# Nanobody changes against a DUF2132 domain-containing protein

Target, a DUF2132 domain-containing protein from Pseudomonadota: MSAPQPKNPTHGVTLEQMLNQLVGHYGWPELGRRIQIRCFNHDPSVKSSLAFLRRTPWARQQVEDLFVALKTRPQTPAGSGVDSRPRLFAKKSS

Starting nanobody, numbered sequentially along the chain: DVQLVESGGGLVQPGGSLRLSCAASESIAGIQYLAWYRQGPGEQRELVAVIDDVLKTYYADSVKGRFTISRDNAKNMVYLLMSNLRPEDTAVYYCNRGEWEPWGQGTQVTVSS

A model of the two together, with the target as the first chain:
Amino acid sequence: MSAPQPKNPTHGVTLEQMLNQLVGHYGWPELGRRIQIRCFNHDPSVKSSLAFLRRTPWARQQVEDLFVALKTRPQTPAGSGVDSRPRLFAKKSS
Amino acid sequence: DVQLVESGGGLVQPGGSLRLSCAASESIAGIQYLAWYRQGPGEQRELVAVIDDVLKTYYADSVKGRFTISRDNAKNMVYLLMSNLRPEDTAVYYCNRGEWEPWGQGTQVTVSS
């Protein structure tokens, strides 16, 4: 079960490293949709976002929670499931 | 641009209660984070509470257990219920969506005997 979240992947990981990995995985548009803060949605950059997150504990918590969710999942959310499954019927219309 | 207008402030005795209201000019149903801030005399503006679109909350340590943030998406309202008020809670209180919008006029809360 996922009960031991406190010993999670954030140990030893800087905020910058977490943000870089989240941006690399989601891209800015999807990251900004999942965590709707200004710095992710208006002229986003790692530099400007770090400045805001370092002074904004509640927002930093959202980033950390999303990072933990990403690192504790067995597989990526999009696309991978579709492409990694055998196409028994071949035609996925979407 | 969402306009957020604060109201409900006033003079209250220590230990008293007060409910602040924040009226939004547009639907808040699609706004993930709504928050209350305050600025005391000679102080910088500080976060008080945040509520997200699934009603998860965050509170500053100084108000935890005494203040309750809530939102009513049907009425486009955000509320702050303040209980067990202390003189240090004296401030102008502001509502915002995580510092996205320009700050409004705020509503003054004064806690004194």

All structures and binding effects here are computed estimates, untested by experiment.

## Tyr33 to Lys, Gly98 to Gln

Variant: binder Tyr33 to Lys and Gly98 to Gln; predicted classification: strongly affinity-reducing. Tyr33 in CDR1 lies against target Ile35, Gln36, Ile37, Trp58 and Gln62, hydrogen-bonding to the last. Gly98 in CDR3 grazes target Phe52 and Trp58. The variant has no reliable placement, perhaps because polar side chains suit this largely hydrophobic patch poorly. The starting design remains the running best.

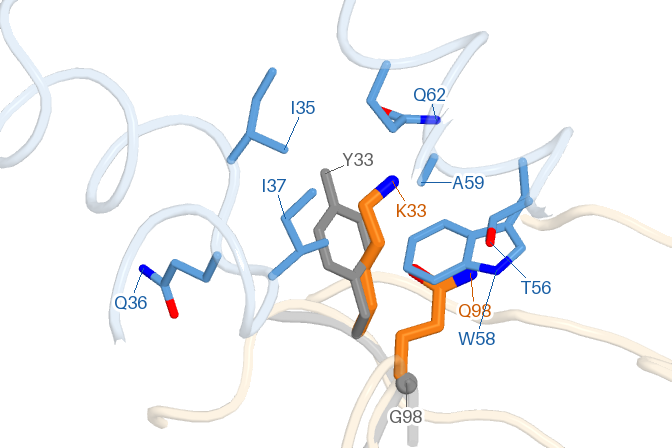
Tyr33 to Lys and Gly98 to Gln overlaid on the earlier pose, with old side chains gray, new ones orange and target residues, including Ile37 and Trp58, blue. These views use one predicted model apiece and draw its polar contacts as dashes; only those that persist from model to model count as bonds in the text.

## Tyr58 to Phe, Trp100 to His

Consider binder Tyr58 to Phe with Trp100 to His. Relative to the running best, predicted affinity falls sharply. Tyr58 in CDR2 rests on target Trp58. Trp100 in CDR3 covers target Ile37, Arg38, Asn41 and His42, with a backbone hydrogen bond to Arg38. Both replacements are smaller, and either could explain the now uncertain binding mode.

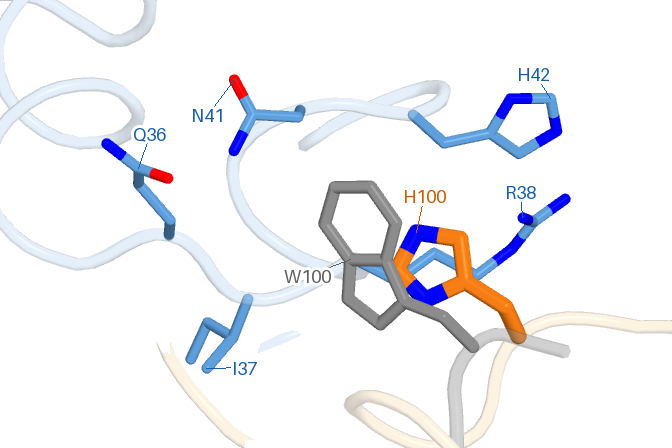
Trp100 to His near target Ile37, Arg38 and Asn41.

## Trp100 to Asp

As I read the prediction, binder Trp100 to Asp is a large loss for binding. An acid might seem a good partner for target Arg38, but no dependable complex emerges. A short carboxylate probably cannot replace the broad indole surface.

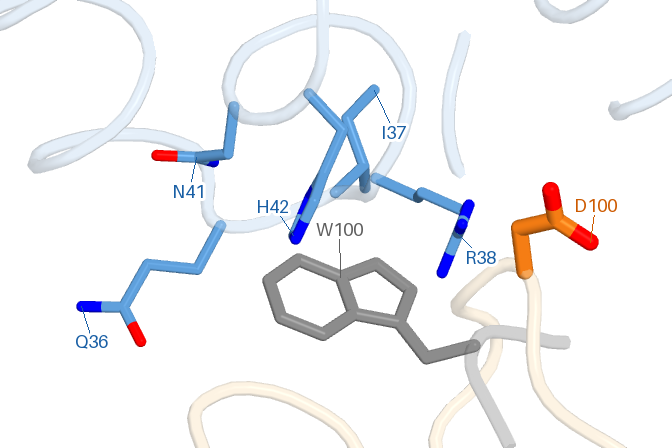
Trp100 to Asp overlaid on the earlier pose near target Arg38 and Asn41.

## Trp100 to Gly

Variant: binder Trp100 to Gly; predicted classification: strongly affinity-reducing. Glycine could in principle keep the backbone hydrogen bond to target Arg38, yet the docking is unresolved. The ring's packing, or its steadying of the loop, seems necessary.

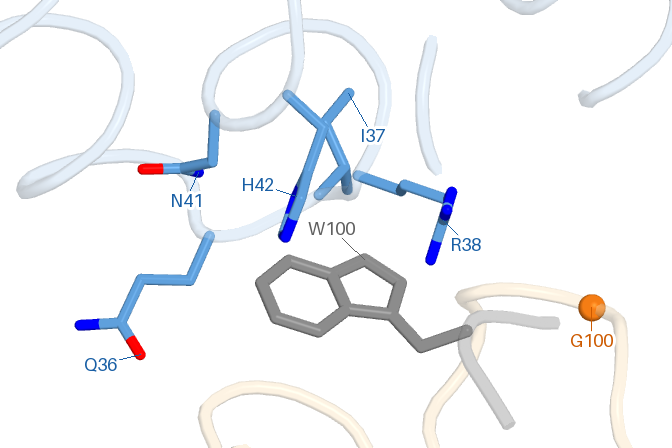
Trp100 to Gly overlaid on the earlier pose near target Ile37 and Arg38.

## Lys56 to Leu

Consider binder Lys56 to Leu. Relative to the running best, predicted affinity is raised. This CDR2 position trades a salt bridge with target Asp65 for packing on Arg87 and Leu88, near the target's C-terminus. Binder Tyr33 also reaches Leu88, while binder Gln32 gains contact with target Arg85 and a backbone hydrogen bond to Gln36. The added packing plausibly outweighs the ion pair in this setting. Leu56 is carried forward.

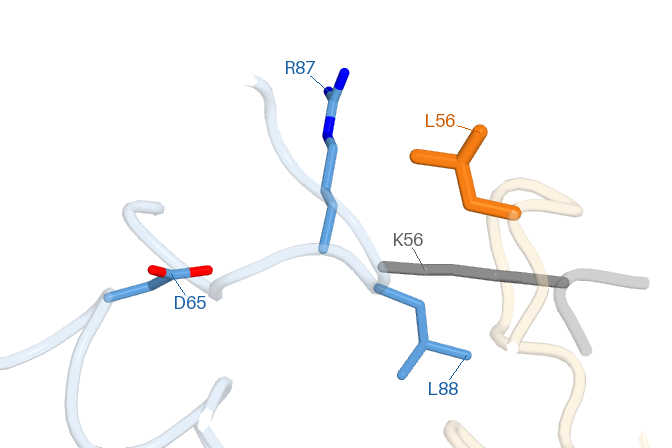
Lys56 to Leu with target Asp65, Arg87 and Leu88.

## Tyr58 to Trp, Trp100 to Leu

The way I see it, binder Tyr58 to Trp with Trp100 to Leu is a major predicted loss. The first enlarges the ring against the target's own Trp58, and the second removes the ring over target Ile37, Arg38 and Asn41. Crowding or lost coverage could explain why no convincing pose results.

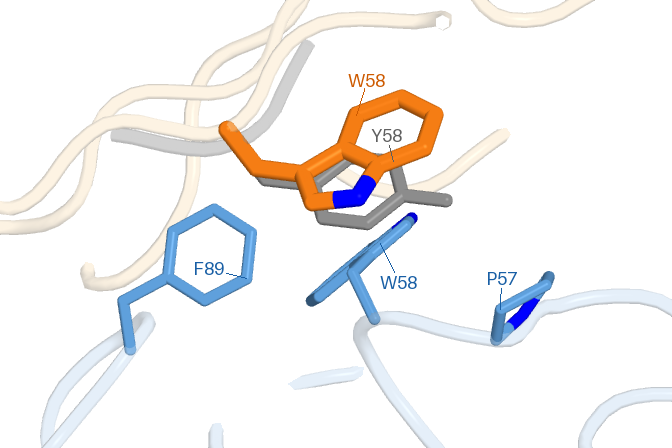
Binder Tyr58 to Trp overlaid on the earlier pose near target Pro57, Trp58 and Phe89.

## Leu56 to Tyr, Thr57 to Leu

Variant: binder Leu56 to Tyr and Thr57 to Leu; predicted classification: strongly affinity-reducing. Leu56 sits against target Arg87 and Leu88, while Thr57 only brushes Leu88 and Phe89. The bulkier pair may not fit here, though without a trustworthy pose neither change can be singled out.

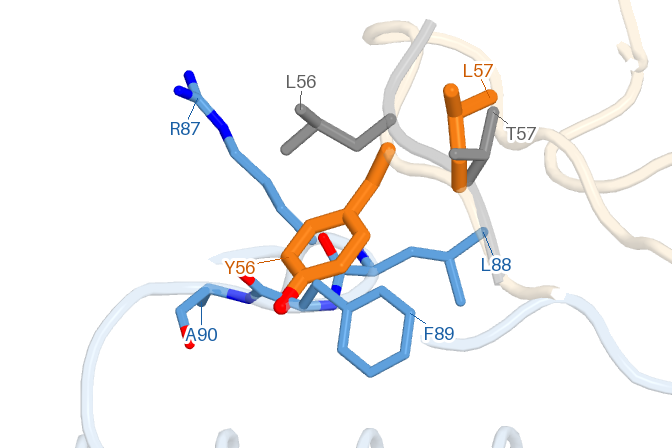
Leu56 to Tyr and Thr57 to Leu overlaid on the earlier pose near target Leu88 and Phe89.

## Glu99 to Asp, Trp100 to Glu

Consider binder Glu99 to Asp with Trp100 to Glu. Predicted affinity drops far below the running best. Glu99 in CDR3 touches target Phe52 and forms a salt bridge with Arg55, which the shorter aspartate may struggle to reach. Position 100 again loses its ring, and the binder's placement becomes uncertain despite the nearby target arginines.

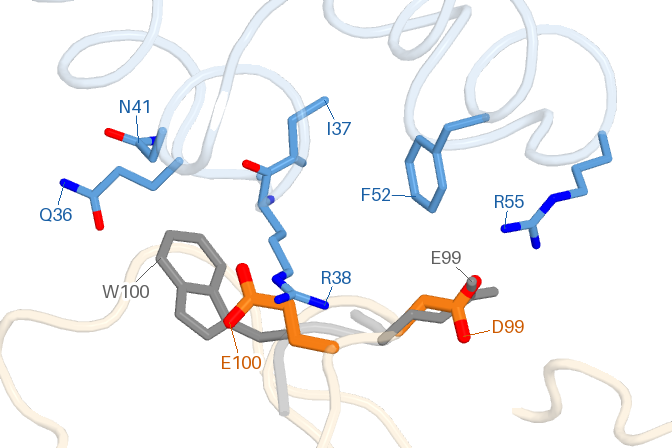
Glu99 to Asp and Trp100 to Glu overlaid on the earlier pose near target Arg38 and Arg55.

## Tyr33 to Asp, Tyr59 to Ser

To my eye, binder Tyr33 to Asp with Tyr59 to Ser is a large predicted loss. Tyr59 in CDR2 has no lasting target contact, whereas Tyr33 spans target Ile35, Ile37, Trp58 and Leu88. No reliable complex forms in the model. A charge among those hydrophobic residues is the likelier cause, though the changes are not separated.

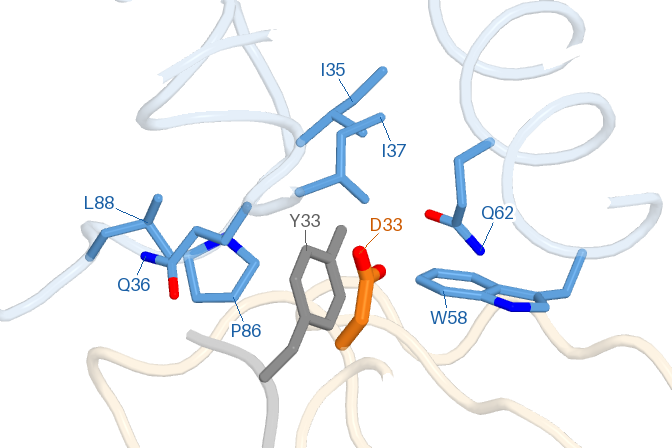
Tyr33 to Asp near target Ile35, Ile37 and Trp58.

## Trp100 to Asn

Variant: binder Trp100 to Asn; predicted classification: strongly affinity-reducing. A small neutral amide replaces the ring over target Ile37, Arg38 and Asn41, leaving the pose undefined. As with aspartate and glycine, missing surface is the likely problem.

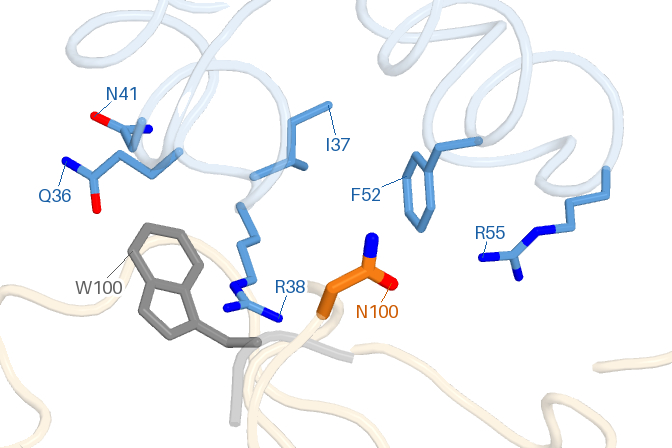
Trp100 to Asn overlaid on the earlier pose near target Ile37, Arg38 and Asn41.

## Gly98 to Ile, Glu101 to Gln

Consider binder Gly98 to Ile with Glu101 to Gln. Relative to the running best, predicted affinity rises. Where glycine hardly touched, Ile98 packs against target Ile37, Phe52 and Trp58 and makes a backbone-to-backbone hydrogen bond with Arg38. Gln101 brushes Arg38, whereas Glu101 had no steady contact.

Nearby, binder Arg97 gains a hydrogen bond to target Gln36, Glu99 reaches Arg38, and Trp100 reaches Gln36. Filling a hydrophobic gap is an attractive explanation, but the two changes share the credit, and both are kept.

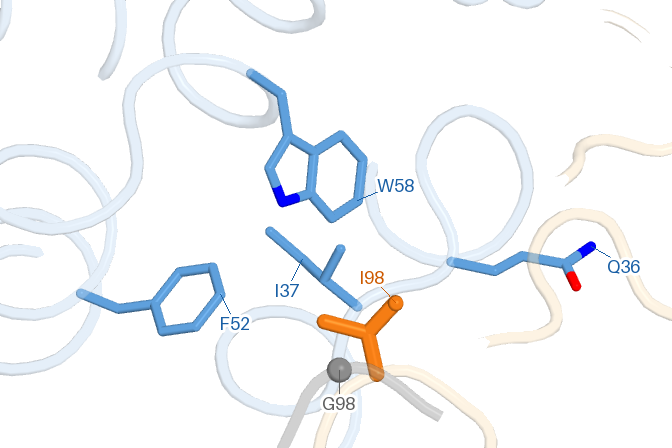
Gly98 to Ile with target Ile37, Phe52 and Trp58.

## Tyr33 to Pro, Gln101 to Pro

In my reading, binder Tyr33 to Pro with Gln101 to Pro is a severe predicted loss. Pro101 rests on target Arg38, but Pro33 retains only Trp58 of tyrosine's partners. The binder shifts, and its Gln32 loses target Arg85 while its Val50 and Asp52 lose Leu88. Reduced coverage and proline's backbone constraints may both contribute.

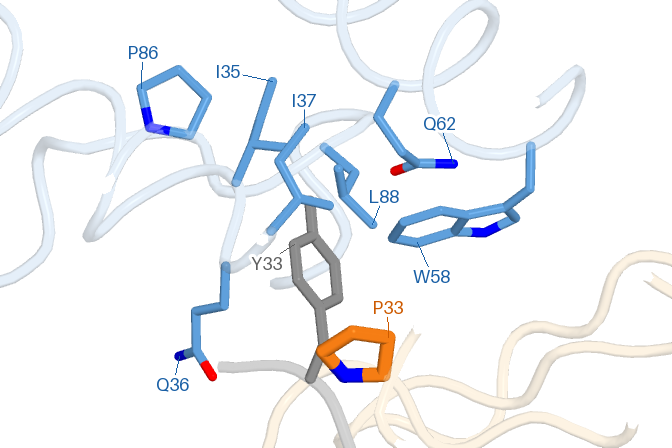
Tyr33 to Pro near target Ile35, Ile37 and Trp58.

## Ala29 to Val

Variant: binder Ala29 to Val; predicted classification: strongly affinity-reducing. Neither residue at this CDR1 position touches the target consistently, so the contacts do not explain the result.

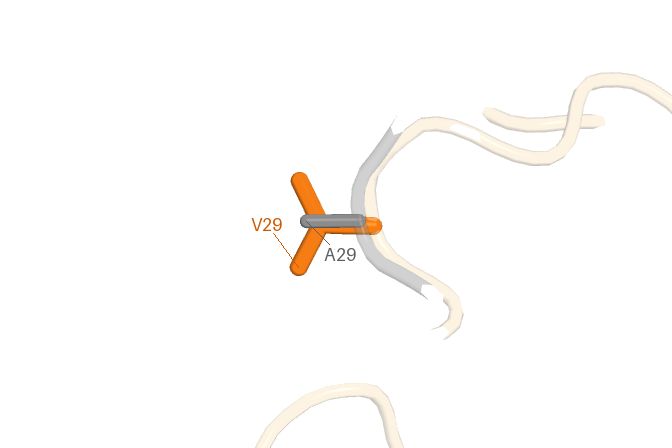
Ala29 to Val, with no target residue close enough to be drawn.

## Tyr33 to Arg

Consider binder Tyr33 to Arg. Relative to the running best, predicted affinity is greatly lowered, with no credible pose. Arginine is long and can hydrogen-bond, but its charged, flexible side chain probably substitutes poorly for a ring against target Ile35, Ile37 and Trp58.

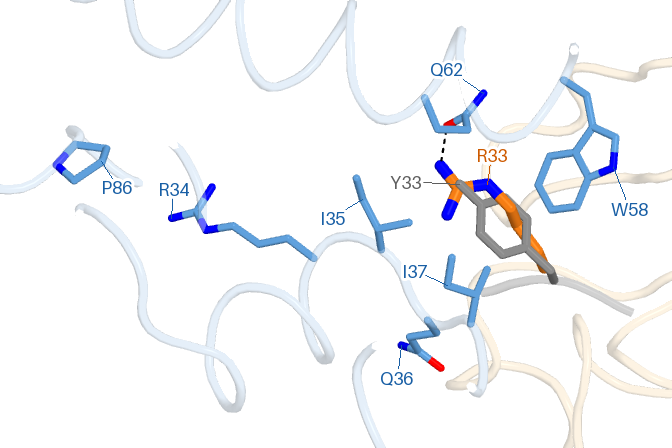
Tyr33 to Arg near target Ile35, Trp58 and Gln62.

## Ala29 to Val, Leu56 to Lys

The way I see it, binder Ala29 to Val with Leu56 to Lys is a predicted gain for binding. Val29 still makes no steady contact. The restored Lys56 gives up target Arg87 and Leu88 and only grazes Asp65. The pose shifts, with binder Gln32 losing target Arg85 and binder Tyr33 losing Gln62 and Leu88.

These losses do not explain the improvement. Valine alone fared badly and leucine earlier beat lysine, so the effects appear to depend on the surrounding sequence. The pair joins the running best.

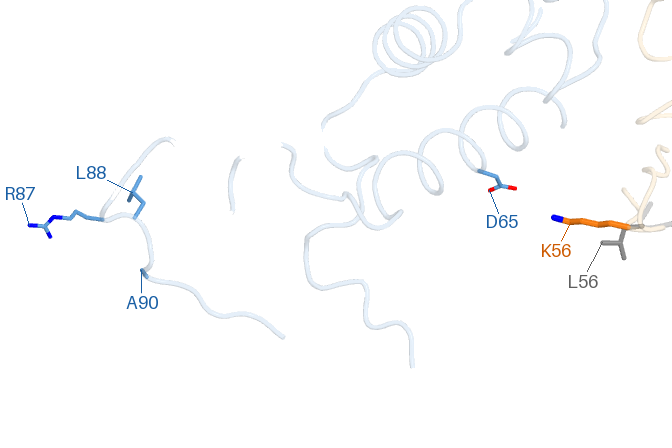
Leu56 to Lys with target Asp65, Arg87 and Leu88.

## Tyr33 to Trp

Variant: binder Tyr33 to Trp; predicted classification: strongly affinity-reducing. Tryptophan keeps target Ile35, Gln36, Ile37 and Trp58 and adds Gln62, while binder Glu99 loses target Arg38. The larger ring may disturb the fit, but these contacts hardly account for so large a drop.

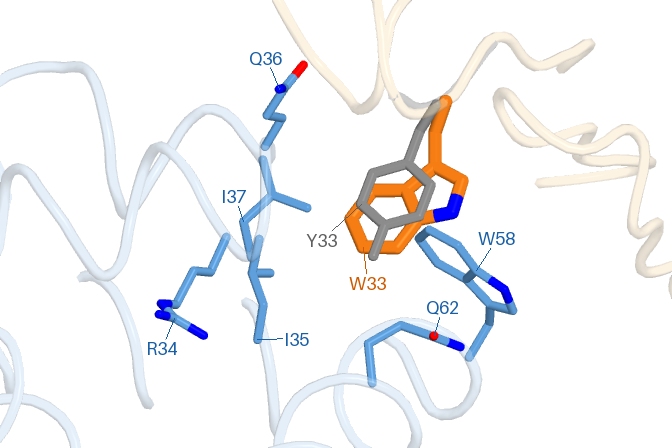
Tyr33 to Trp near target Ile37, Trp58 and Gln62.

## Tyr33 to Ile, Ile98 to Phe

Consider binder Tyr33 to Ile with Ile98 to Phe. Predicted affinity falls well below the running best, by a wide margin. Both positions normally meet target Ile37 and Trp58, and both stay hydrophobic, yet the pose becomes unreliable. Shape presumably matters as well as hydrophobicity.

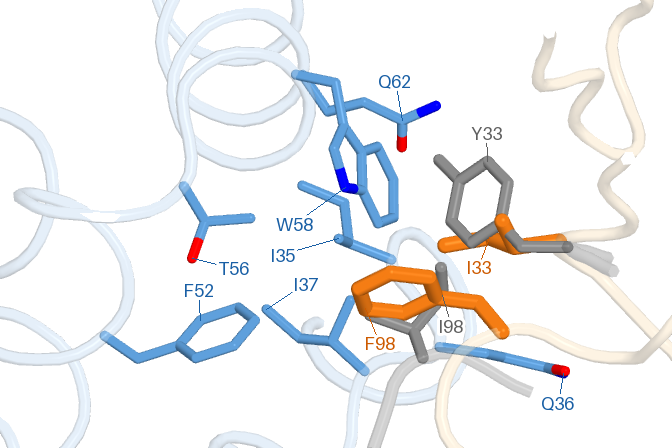
Tyr33 to Ile and Ile98 to Phe near target Ile37, Phe52 and Trp58.

## Arg97 to His

As I read it, binder Arg97 to His is a large predicted loss. This CDR3 arginine only skims target Gln36, yet replacing it leaves no dependable docking. That faint contact explains little; arginine may instead support the loop's shape.

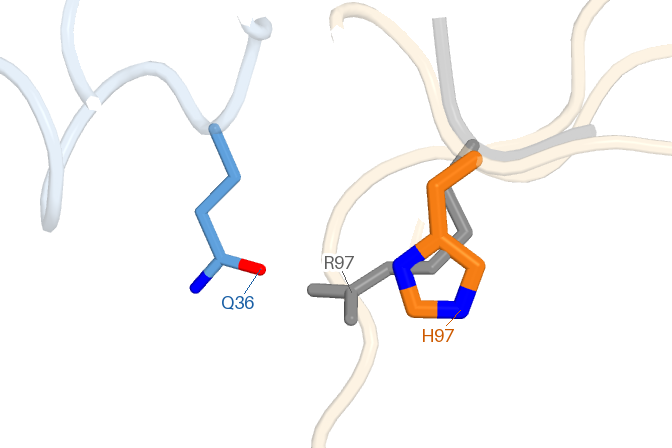
Arg97 to His overlaid on the earlier pose near target Gln36.

## Tyr33 to Ser

Variant: binder Tyr33 to Ser; predicted classification: strongly affinity-reducing. Serine keeps target Trp58 but loses Ile35, Gln36 and Ile37. Binder Arg97 gains a hydrogen bond to target Gln36, apparently too little to compensate for the missing ring.

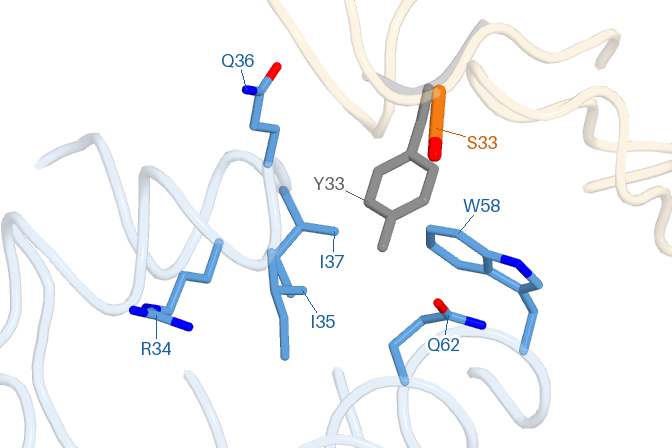
Tyr33 to Ser near target Ile35, Ile37 and Trp58.

## The resulting design

The overall best carries Ala29 to Val, Gly98 to Ile and Glu101 to Gln, with position 56 back at lysine. It is predicted to bind far better than the start, through a confidently modeled interface.

Final sequence: DVQLVESGGGLVQPGGSLRLSCAASESIVGIQYLAWYRQGPGEQRELVAVIDDVLKTYYADSVKGRFTISRDNAKNMVYLLMSNLRPEDTAVYYCNRIEWQPWGQGTQVTVSS

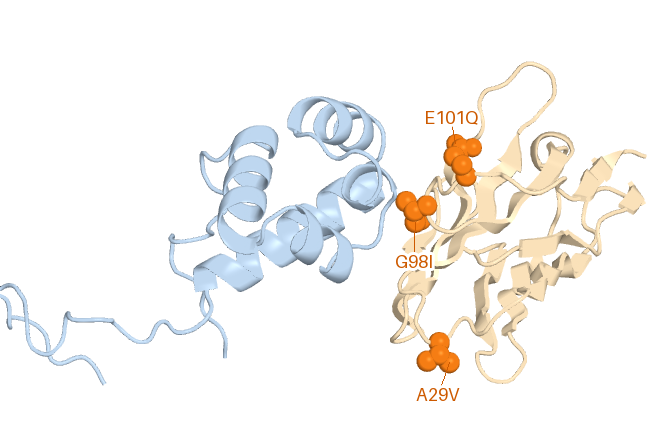
The whole final complex, with the target pale blue, the binder pale orange and side chains that differ from the start as orange spheres.

## What the predictions favor

The predictions favor close coverage of the target's Ile35 to Ile37 loop and its helical residues Arg38, Phe52 and Trp58. Binder Tyr33 and Trp100 supply broad aromatic surfaces, and every variant replacing either fares much worse. Ile98, introduced together with Gln101, places a branched hydrophobic side chain against target Ile37, Phe52 and Trp58.

Around this core, binder Leu47, Val50 and Tyr58 provide nonpolar surface for target Trp58. Binder Gln32 hydrogen-bonds to the backbone of target Arg34 and Gln36, while binder Glu99 and Gln101 lie against Arg38. Arg97 is worth retaining despite its slight contact. Position 56 depends on context, and Val29 is favored only alongside Lys56.

The models argue against small or charged residues at binder positions 33 and 100, against enlarging Tyr33 to tryptophan, and against adding acids merely because target arginines are nearby.